# Designing a minibinder for a DUF4365 domain-containing protein

The target was a DUF4365 domain-containing protein from Actinomycetes.

Target sequence: MLDARNHQGKFGEDYVRALASAAGLLVYQHDLDQDGVDLGFRLPGRSTGVASPCIEAQIKSWSRGEIKHGVSEWYFNGLNEAQFNRIAGDDFTVPRFLFLVRVPPDNVDYVEFTTEGMLLRHLAYYCSLRLESPIEHPDKKRKRPVRIPVANVLTTRSLLNLVRSVELIARSTA

Starting minibinder: DVIKDIILMLYTVAQILKVAIKNGGKDPDYLLNGKDLFKQAIKMIKKHPGTKDDKKIKDLIKEVKKKLRELGEEDFIDKLFN

Folding the sequences together gives this model.
């Protein structure tokens, strides 16, 4: 039986896999978890200006987000400094993102069934840390809070567009 | 709680459309995402009829409509509520 923390993490990762499937993306995972990303996403073929563009993401599940008027960003404090450094900066050859999947606090509520199908709860969000500098001498015991724009909802459209944005970045730097 | 879920969705839509307005339409994906999620929020309200009377939900719908009008989306509003 999965413990509650591993259950939450697995559900969030599988939420993103389902979203990637709906977006028509190939999903890959490294053979060893040495590099600190959970999943990669690839658009196959030459349908854009860059052949087979891809992105990578660290995926976090989070049950604590609350609705507050006037707040434009989620405050997420679940990364230690070493984890932050694995996605911070603009020097990765494959762009890296943080995906935050908001989930119910109780795993019995992760899915809802109706005549419309299976609803996976709740919304997921994304942010880029490419404008952040990696922390010198990162401490695995210290947290680095991240602000994730509420406007950056991870949908089939936005996930696909993140992958396609590799084309735009490549063009602007060439 | 379905009311809290609808409030969060509508608030999220308002934030997305705020970005779309700031971009001046240069990133059409924010506008399209905002419209998609607004349809979902309205669908949730229709499935739970008592929710349409909530003051916060009504205020947020007005705010979203105002932002959509600013983006030139009056026809979308008309089709969604007719």
């Amino acid at each position: 039986m999965l413990d509650a923390r591993n259950h939450q993490g697995k559900f969030g990762e599988d939420y993103v896999r389902a979203l990637a499937s709906a977006a028509g993306l190939l999903v890959y995972q490294h053979d060893l978890d040495q590099d600190g990303v959970d999943l990669g996403f690839r658009l196959p073929g030459r349908s854009t200006g860059v052949a087979s563009p891809c992105i990578e993401a660290q995926i976090k599940s989070w049950s604590r987000g609350e609705i507050k008027h006037g707040v434009s960003e989620w405050y997420f404090n679940g990364l230690n400094e070493a984890q932050f450094n694995r996605i911070a900066g603009d020097d990765f050859t494959v762009p890296r993102f943080l995906f935050l999947v908001r989930v119910p606090p109780d795993n019995v509520d992760y899915v809802e069934f109706t005549t419309e199908g299976m609803l996976l709860r709740h919304l997921a969000y994304y942010c880029s840390l490419r404008l952040e500098s990696p922390i010198e001498h990162p401490d695995k015991k210290r947290k680095r809070p991240v602000r994730i724009p509420v406007a950056n909802v991870l949908t089939t459209r936005s996930l696909l567009n993140l992958v396609r944005s590799v084309e735009l970045i490549a063009r602007s730097t060439a | 709680d379905v009311i809290k879920d609808i409030i969060l969705m509508l608030y999220t839509v308002a934030q997305i459309l705020k970005v779309a307005i700031k971009n001046g339409g240069k990133d059409p994906d924010y506008l399209l995402n905002g419209k998609d999620l607004f349809k979902q929020a309205i669908k949730m309200i229709k499935k739970h009829p008592g929710t349409k009377d909530d003051k916060k939900i009504k205020d947020l719908i007005k705010e979203v409509k105002k932002k959509l009008r600013e983006l030139g989306e009056e026809d979308f509003i008309d089709k969604l509520f007719n």

Nothing here was measured in an experiment; the structures and binding effects are all computational predictions.

1. The first design carried Met9His, in the binder's helix 1, where methionine rested against the target's Leu123. The mutation was predicted to leave the binder about as potent as the starting sequence, which remained the reference. Histidine kept the Leu123 contact. Elsewhere, the binder's Thr12 gained a hydrogen bond to target Tyr125, and its Asp29 stopped packing against target Asn161. Histidine seemed able to do much the same job as methionine.

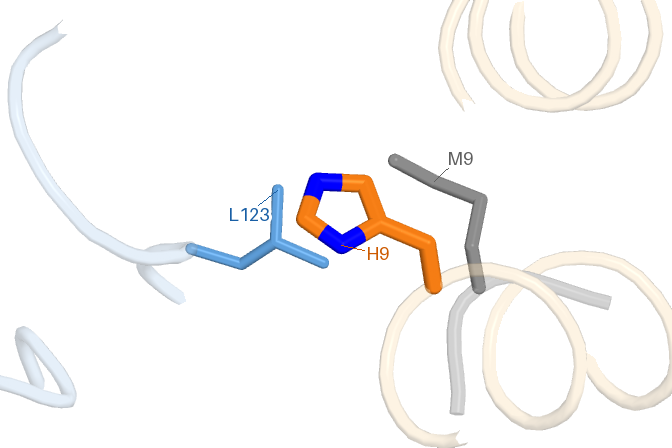
Met9His beside target Leu123, with the old side chain in gray, the new one in orange and the target in blue. Here and below, any dashes link polar atoms that lie close in one sampled model; a bond that most other predictions lack is treated as absent in the text.

2. Asp36Arg reversed the charge of a helix 2 residue that formed a salt bridge with the target's Arg157. If this swap were made, the prediction said, binding would probably be little changed, so the reference stood. Arginine found no lasting partner, and helix 2 lost other contacts, but the binder's Asp5 engaged target Arg121 and His122. Gains on one helix may have offset losses on the other.

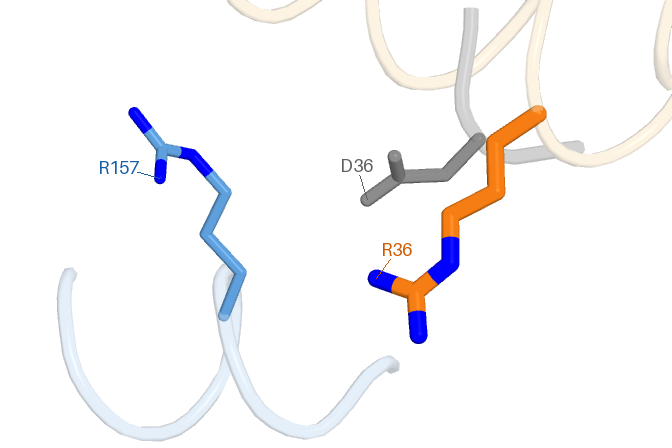
Asp36Arg with target Arg157.

3. Gln15Ala shortened a helix 1 side chain that lay against the target's Ser72, Val150 and Ala151. The variant's predicted affinity came out ahead, and it became the reference. Alanine kept Val150 and Ala151 but no longer reached Ser72. The binder's Asp5 picked up target Arg121 and His122, and its Leu8 reached target Arg102, while helix 2 gave up some contacts. A methyl group probably suited this close, mostly nonpolar spot better than a long polar side chain.

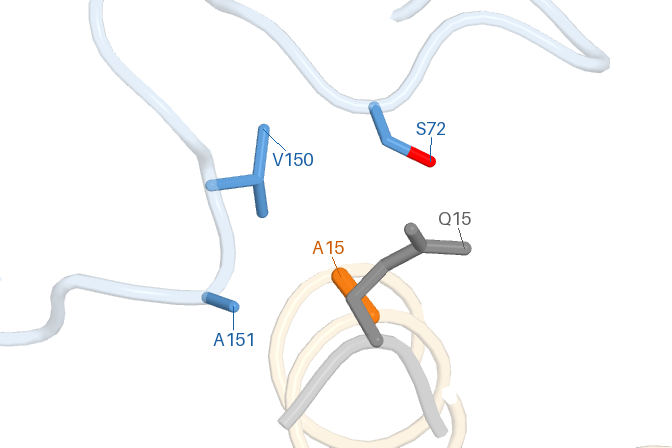
Gln15Ala with target Ser72, Val150 and Ala151.

4. Asn33Tyr put an aromatic ring on helix 2, where the reference's asparagine donated or accepted a hydrogen bond with target Arg157. With tyrosine present, the binder's hold was expected to loosen greatly, and the mutation was dropped. The binder could not be placed reliably on the target, so there were no new contacts to read. The ring may have been too large for a site that accommodated a small amide.

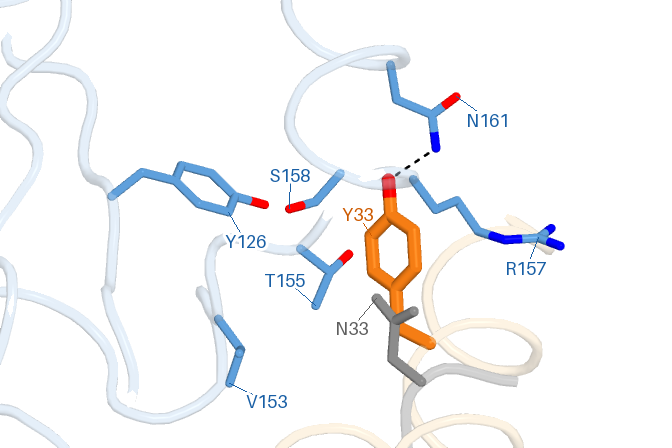
Asn33Tyr with nearby target residues, including Val153, Thr155 and Arg157.

5. Leu8Val changed a helix 1 residue nestled among the target's Ile67, Trp74, Arg102, His122 and Leu123. The calculation pointed to impaired binding, and leucine stayed. Valine reached only Ile67 and Trp74, and packing was also lost between binder Asp5 and target His122, and between binder Thr12 and target Tyr125. Shorter and branched closer to the backbone, valine apparently could not span this pocket.

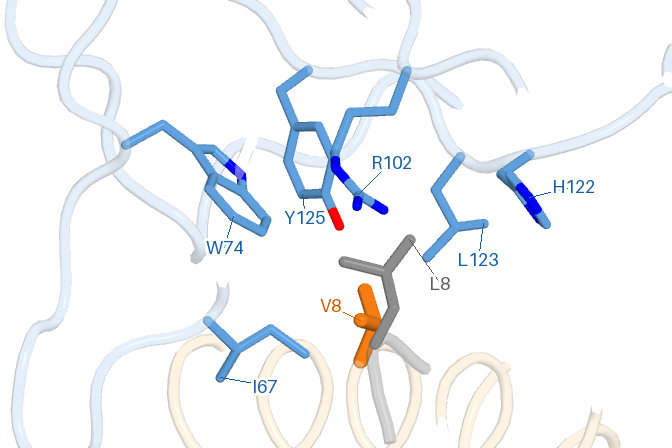
Leu8Val among target Ile67, Trp74, Arg102, His122, Leu123 and Tyr125.

6. Asn33Phe returned to the helix 2 asparagine and its hydrogen bond with target Arg157. After this mutation, the binder was predicted to hold on far more loosely than the reference, which was kept. No trustworthy arrangement of the complex emerged. Since phenylalanine is tyrosine without the hydroxyl, the shared problem was probably the ring's bulk, the loss of the amide, or both.

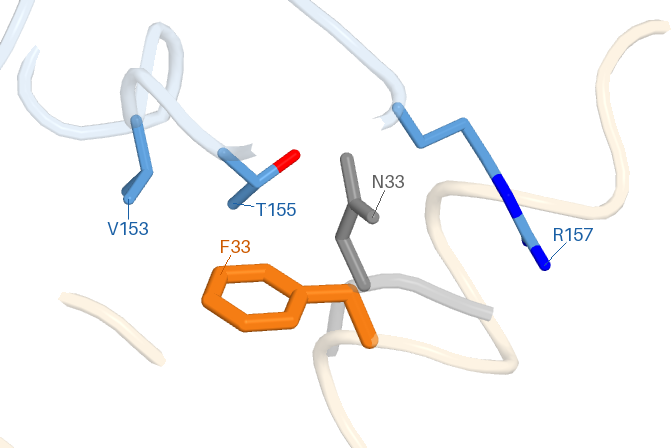
Asn33Phe with target Val153, Thr155 and Arg157.

7. Ile16Asp introduced a negative charge on helix 1, where isoleucine touched the target's Ala151 and Val153. In the prediction, it rendered the binder much less potent, and it was not carried forward. The binding geometry was left uncertain. A likely cause was the cost of stripping water from a carboxylate next to nonpolar side chains that could offer it nothing in return.

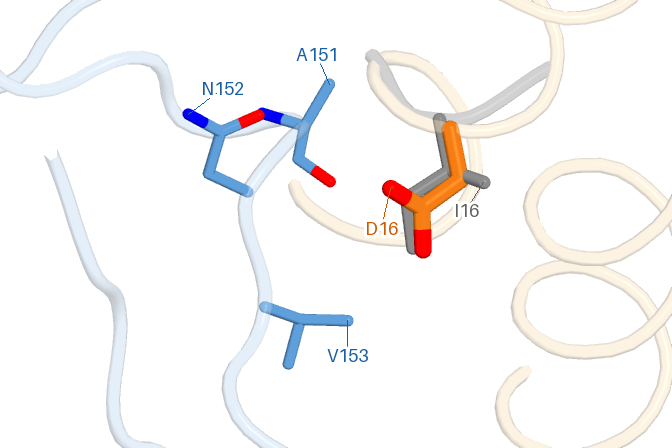
Ile16Asp, laid onto the earlier design's pose, with target Ala151, Asn152 and Val153.

8. Met9Leu revisited the helix 1 methionine, which in the current reference leaned on target His122. With leucine substituted, the calculation suggested, binding would probably improve, and Met9Leu+Gln15Ala became the reference. Leucine itself had no consistent target contact, but the binder shifted. Its Asp29, Leu37 and Leu60 met target Asn161, Val153 and His69, respectively, while its Asp5 left target Arg121 and His122, and its Leu8 left target Trp74. These exchanges did not clearly explain the gain, which may have come from how the helix was seated.

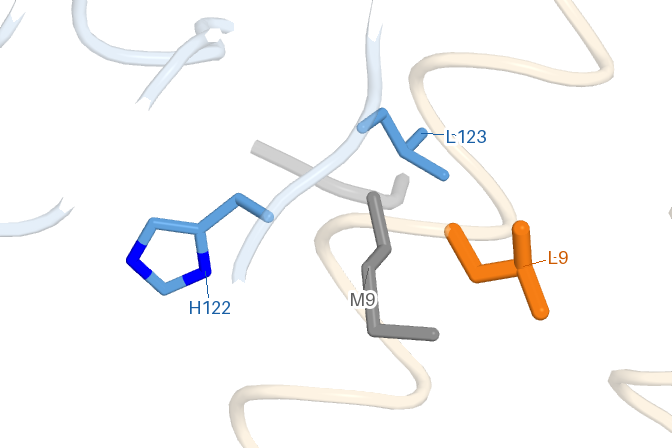
Met9Leu with target His122 and Leu123.

9. Ile16Ala trimmed the helix 1 isoleucine facing target Ala151 and Val153 down to a methyl group. Set against the reference, the computed affinity came out ahead, making Met9Leu+Gln15Ala+Ile16Ala the new reference. Alanine only grazed Ala151, and the binder moved again. Its Leu8 regained target Trp74 and Arg102, its Asp5 regained the salt bridge to target Arg121, and contacts with target His69 fell away. Less bulk perhaps let helix 1 settle more comfortably, which would suggest that aspartate's problem had been its charge.

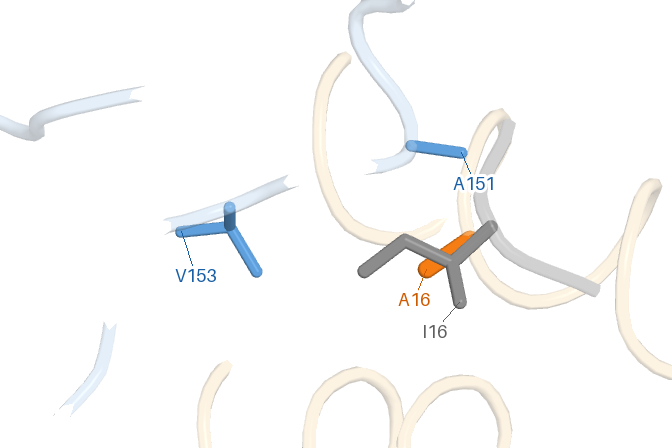
Ile16Ala with target Ala151 and Val153.

10. Glu70Lys reversed a charge on the binder's helix 4, at a residue with no regular contact with the target. With lysine in place, the modelled grip held about steady, and the reference was unchanged. Lysine found no partner either, although the binder's Tyr11 lost packing against target Val71, Trp74 and Val150 for no evident reason. The position probably lay too far from the interface for its charge to matter much.

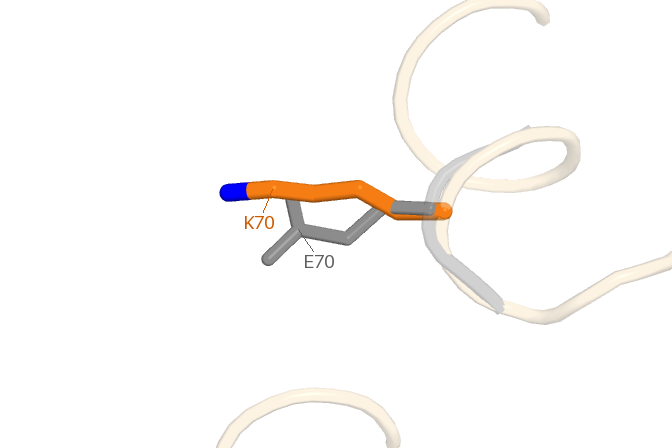
Glu70Lys, with no target residue near enough to be drawn.

11. Tyr11Trp enlarged a helix 1 ring that sat against target Ile67, Val71, Trp74 and Val150 and made a hydrogen bond to the backbone of Val71. The predicted result was impaired binding, so tyrosine was retained. Tryptophan kept a hydrogen bond to that backbone and added target Lys68 and His69, but it lost Trp74, and the binder's Leu8 lost target Arg102. The larger ring seemed to lie along the target's loop at the expense of a better fit beside Trp74.

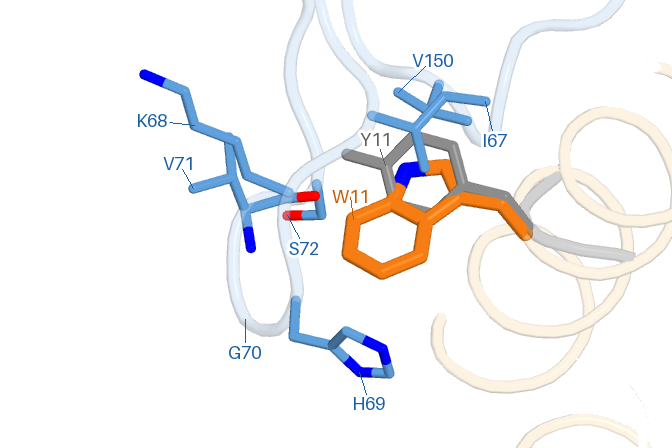
Tyr11Trp with the target stretch from Ile67 to Ser72, and Val150.

12. Ala15Tyr placed a large ring where the helix 1 alanine met target Val150 and Ala151. After the change, the binder was computed to hold the target far more loosely than the reference did, and alanine stayed. The complex had no dependable predicted arrangement. Given the earlier gain from shortening glutamine, there was probably too little room here for tyrosine.

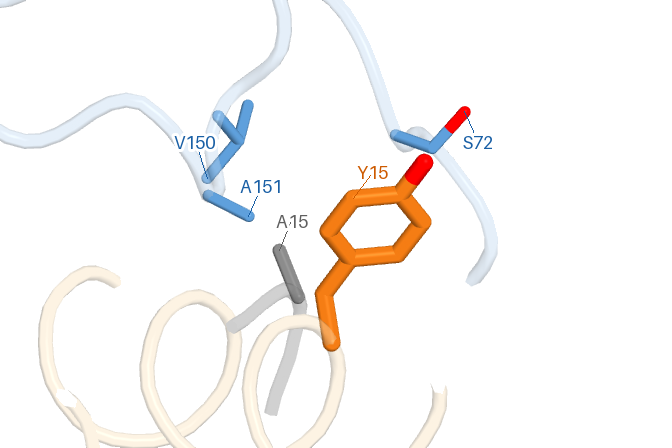
Ala15Tyr with target Ser72, Val150 and Ala151.

13. Leu37Met exchanged one hydrophobic side chain for another on helix 2, at a contact with target Val153. This was predicted to render the binder far less potent, and the design was set aside. Methionine still touched Val153, but on helix 1, Leu8 lost target Arg102 and His122, and Leu9 lost the contact it had by then formed with target Leu123. The local contact did not account for so large an effect. Leucine's branched shape may have helped position the two helices together.

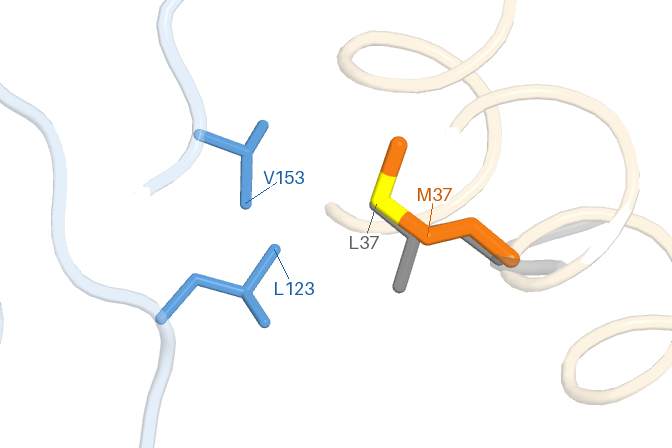
Leu37Met with target Leu123 and Val153.

14. Leu37Ala removed most of that same leucine from beside target Val153. Were this mutation made, binding would be expected to suffer severely, so the reference kept its leucine. The prediction gave no clear placement for the binder. Alanine may have left a hydrophobic gap, and together with the methionine result, this suggested that both size and shape counted here.

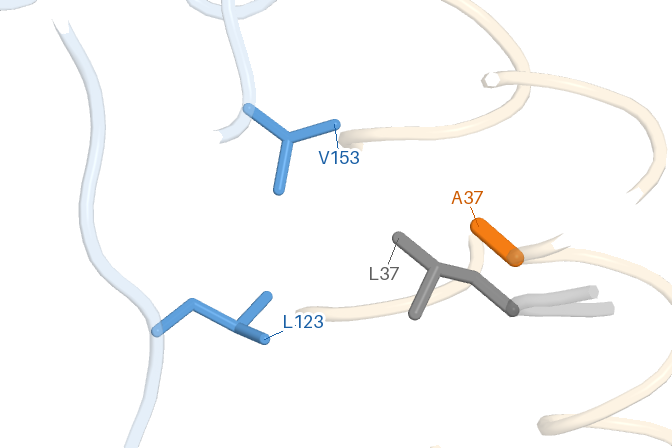
Leu37Ala with target Leu123 and Val153.

15. Ile7Thr put a smaller, more polar residue on helix 1, where isoleucine just brushed target Ile67. The variant's predicted affinity came out about even with the reference, and it was not adopted. Threonine packed against Ile67, with no contact changes elsewhere. This was probably an edge position, where either side chain could sit without much consequence.

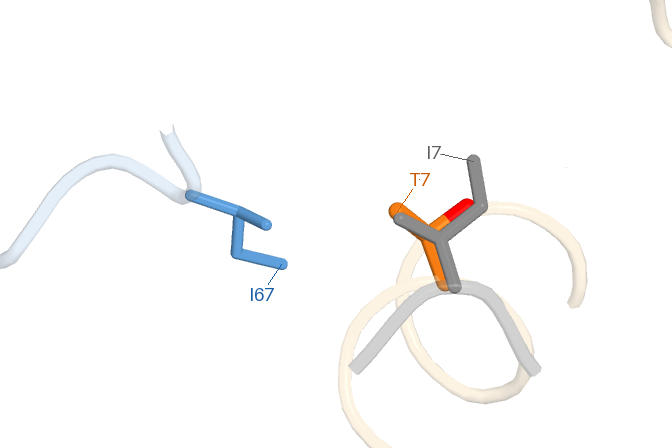
Ile7Thr with target Ile67.

16. Ala15His brought a polar ring to the helix 1 site against target Val150 and Ala151. With histidine there, the binder's hold was predicted to loosen sharply, and the reference stood. Histidine kept both contacts, reached target Ser72 and formed a hydrogen bond to the backbone of target Val71, while the binder's Tyr11 lost its packing on Val71. The added contacts probably could not repay the cost of crowding a tight site and disturbing a neighbor.

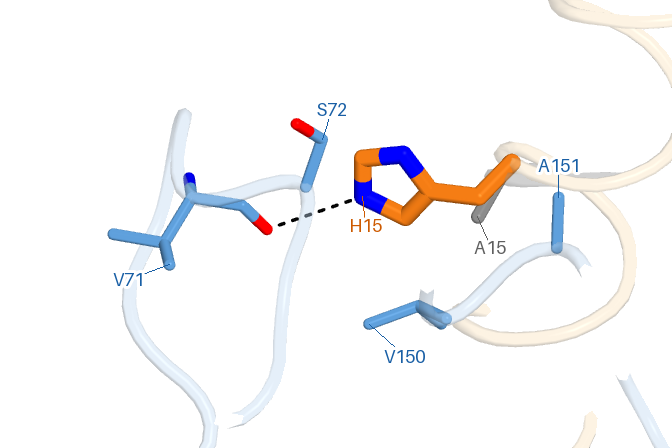
Ala15His with target Val71, Ser72, Val150 and Ala151.

17. Ala16Tyr enlarged the adjacent helix 1 alanine, which made only glancing contact with target Ala151. The calculation indicated strongly impaired binding, and the mutation was discarded. No convincing bound position was found. Tyrosine probably held the helix away from the target, in keeping with the preference for alanine over isoleucine at this position.

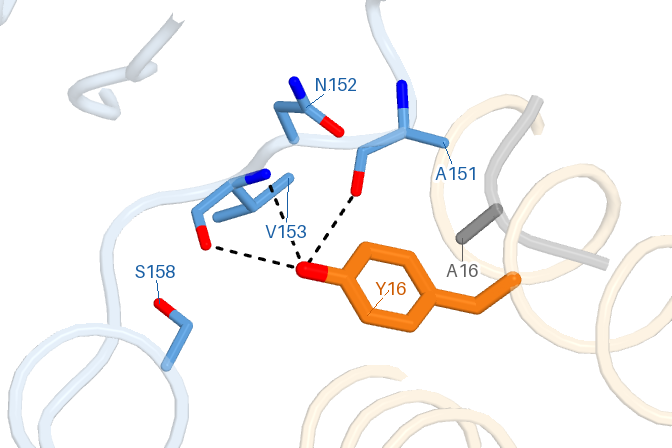
Ala16Tyr with target Ala151, Asn152, Val153 and Ser158.

The best design overall was Met9Leu+Gln15Ala+Ile16Ala, from design 9. It was predicted to bind far better than the starting minibinder, and its interface was modelled with confidence.

Final sequence: DVIKDIILLLYTVAAALKVAIKNGGKDPDYLLNGKDLFKQAIKMIKKHPGTKDDKKIKDLIKEVKKKLRELGEEDFIDKLFN

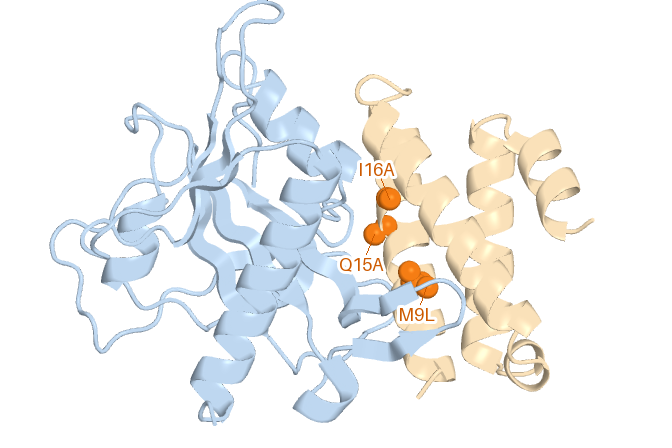
The final complex, with the target in pale blue, the binder in pale orange and the side chains that differ from the start as orange spheres.

On helix 1, the predictions favored well-fitted larger side chains followed by very small ones. Leu8 spanned the target pocket of Ile67, Trp74, Arg102, His122 and Leu123 better than valine, and Tyr11 suited the surface around target Val71 and Trp74 better than tryptophan. Leucine was preferred to methionine at position 9, perhaps indirectly. Alanine did best at positions 15 and 16, facing the target loop around Ala151. The binder's Thr12 made a hydrogen bond to target Tyr125, and its Asp5 paired with target Arg121, though neither was mutated.

On helix 2, the predictions favored keeping the small polar Asn33 beside target Thr155 and Arg157, and the branched, hydrophobic Leu37 against target Val153. The binder's Asp29 and Tyr30 added hydrogen bonds to target Asn161 and Asn152, and its Lys43 and Lys47 paired with target Glu116, all untested by mutation. Binder positions 7, 36 and 70 each tolerated the one change tried. The changes most worth avoiding, by predicted binding, were rings at 15, 16 or 33, a negative charge at 16, and methionine or alanine at 37.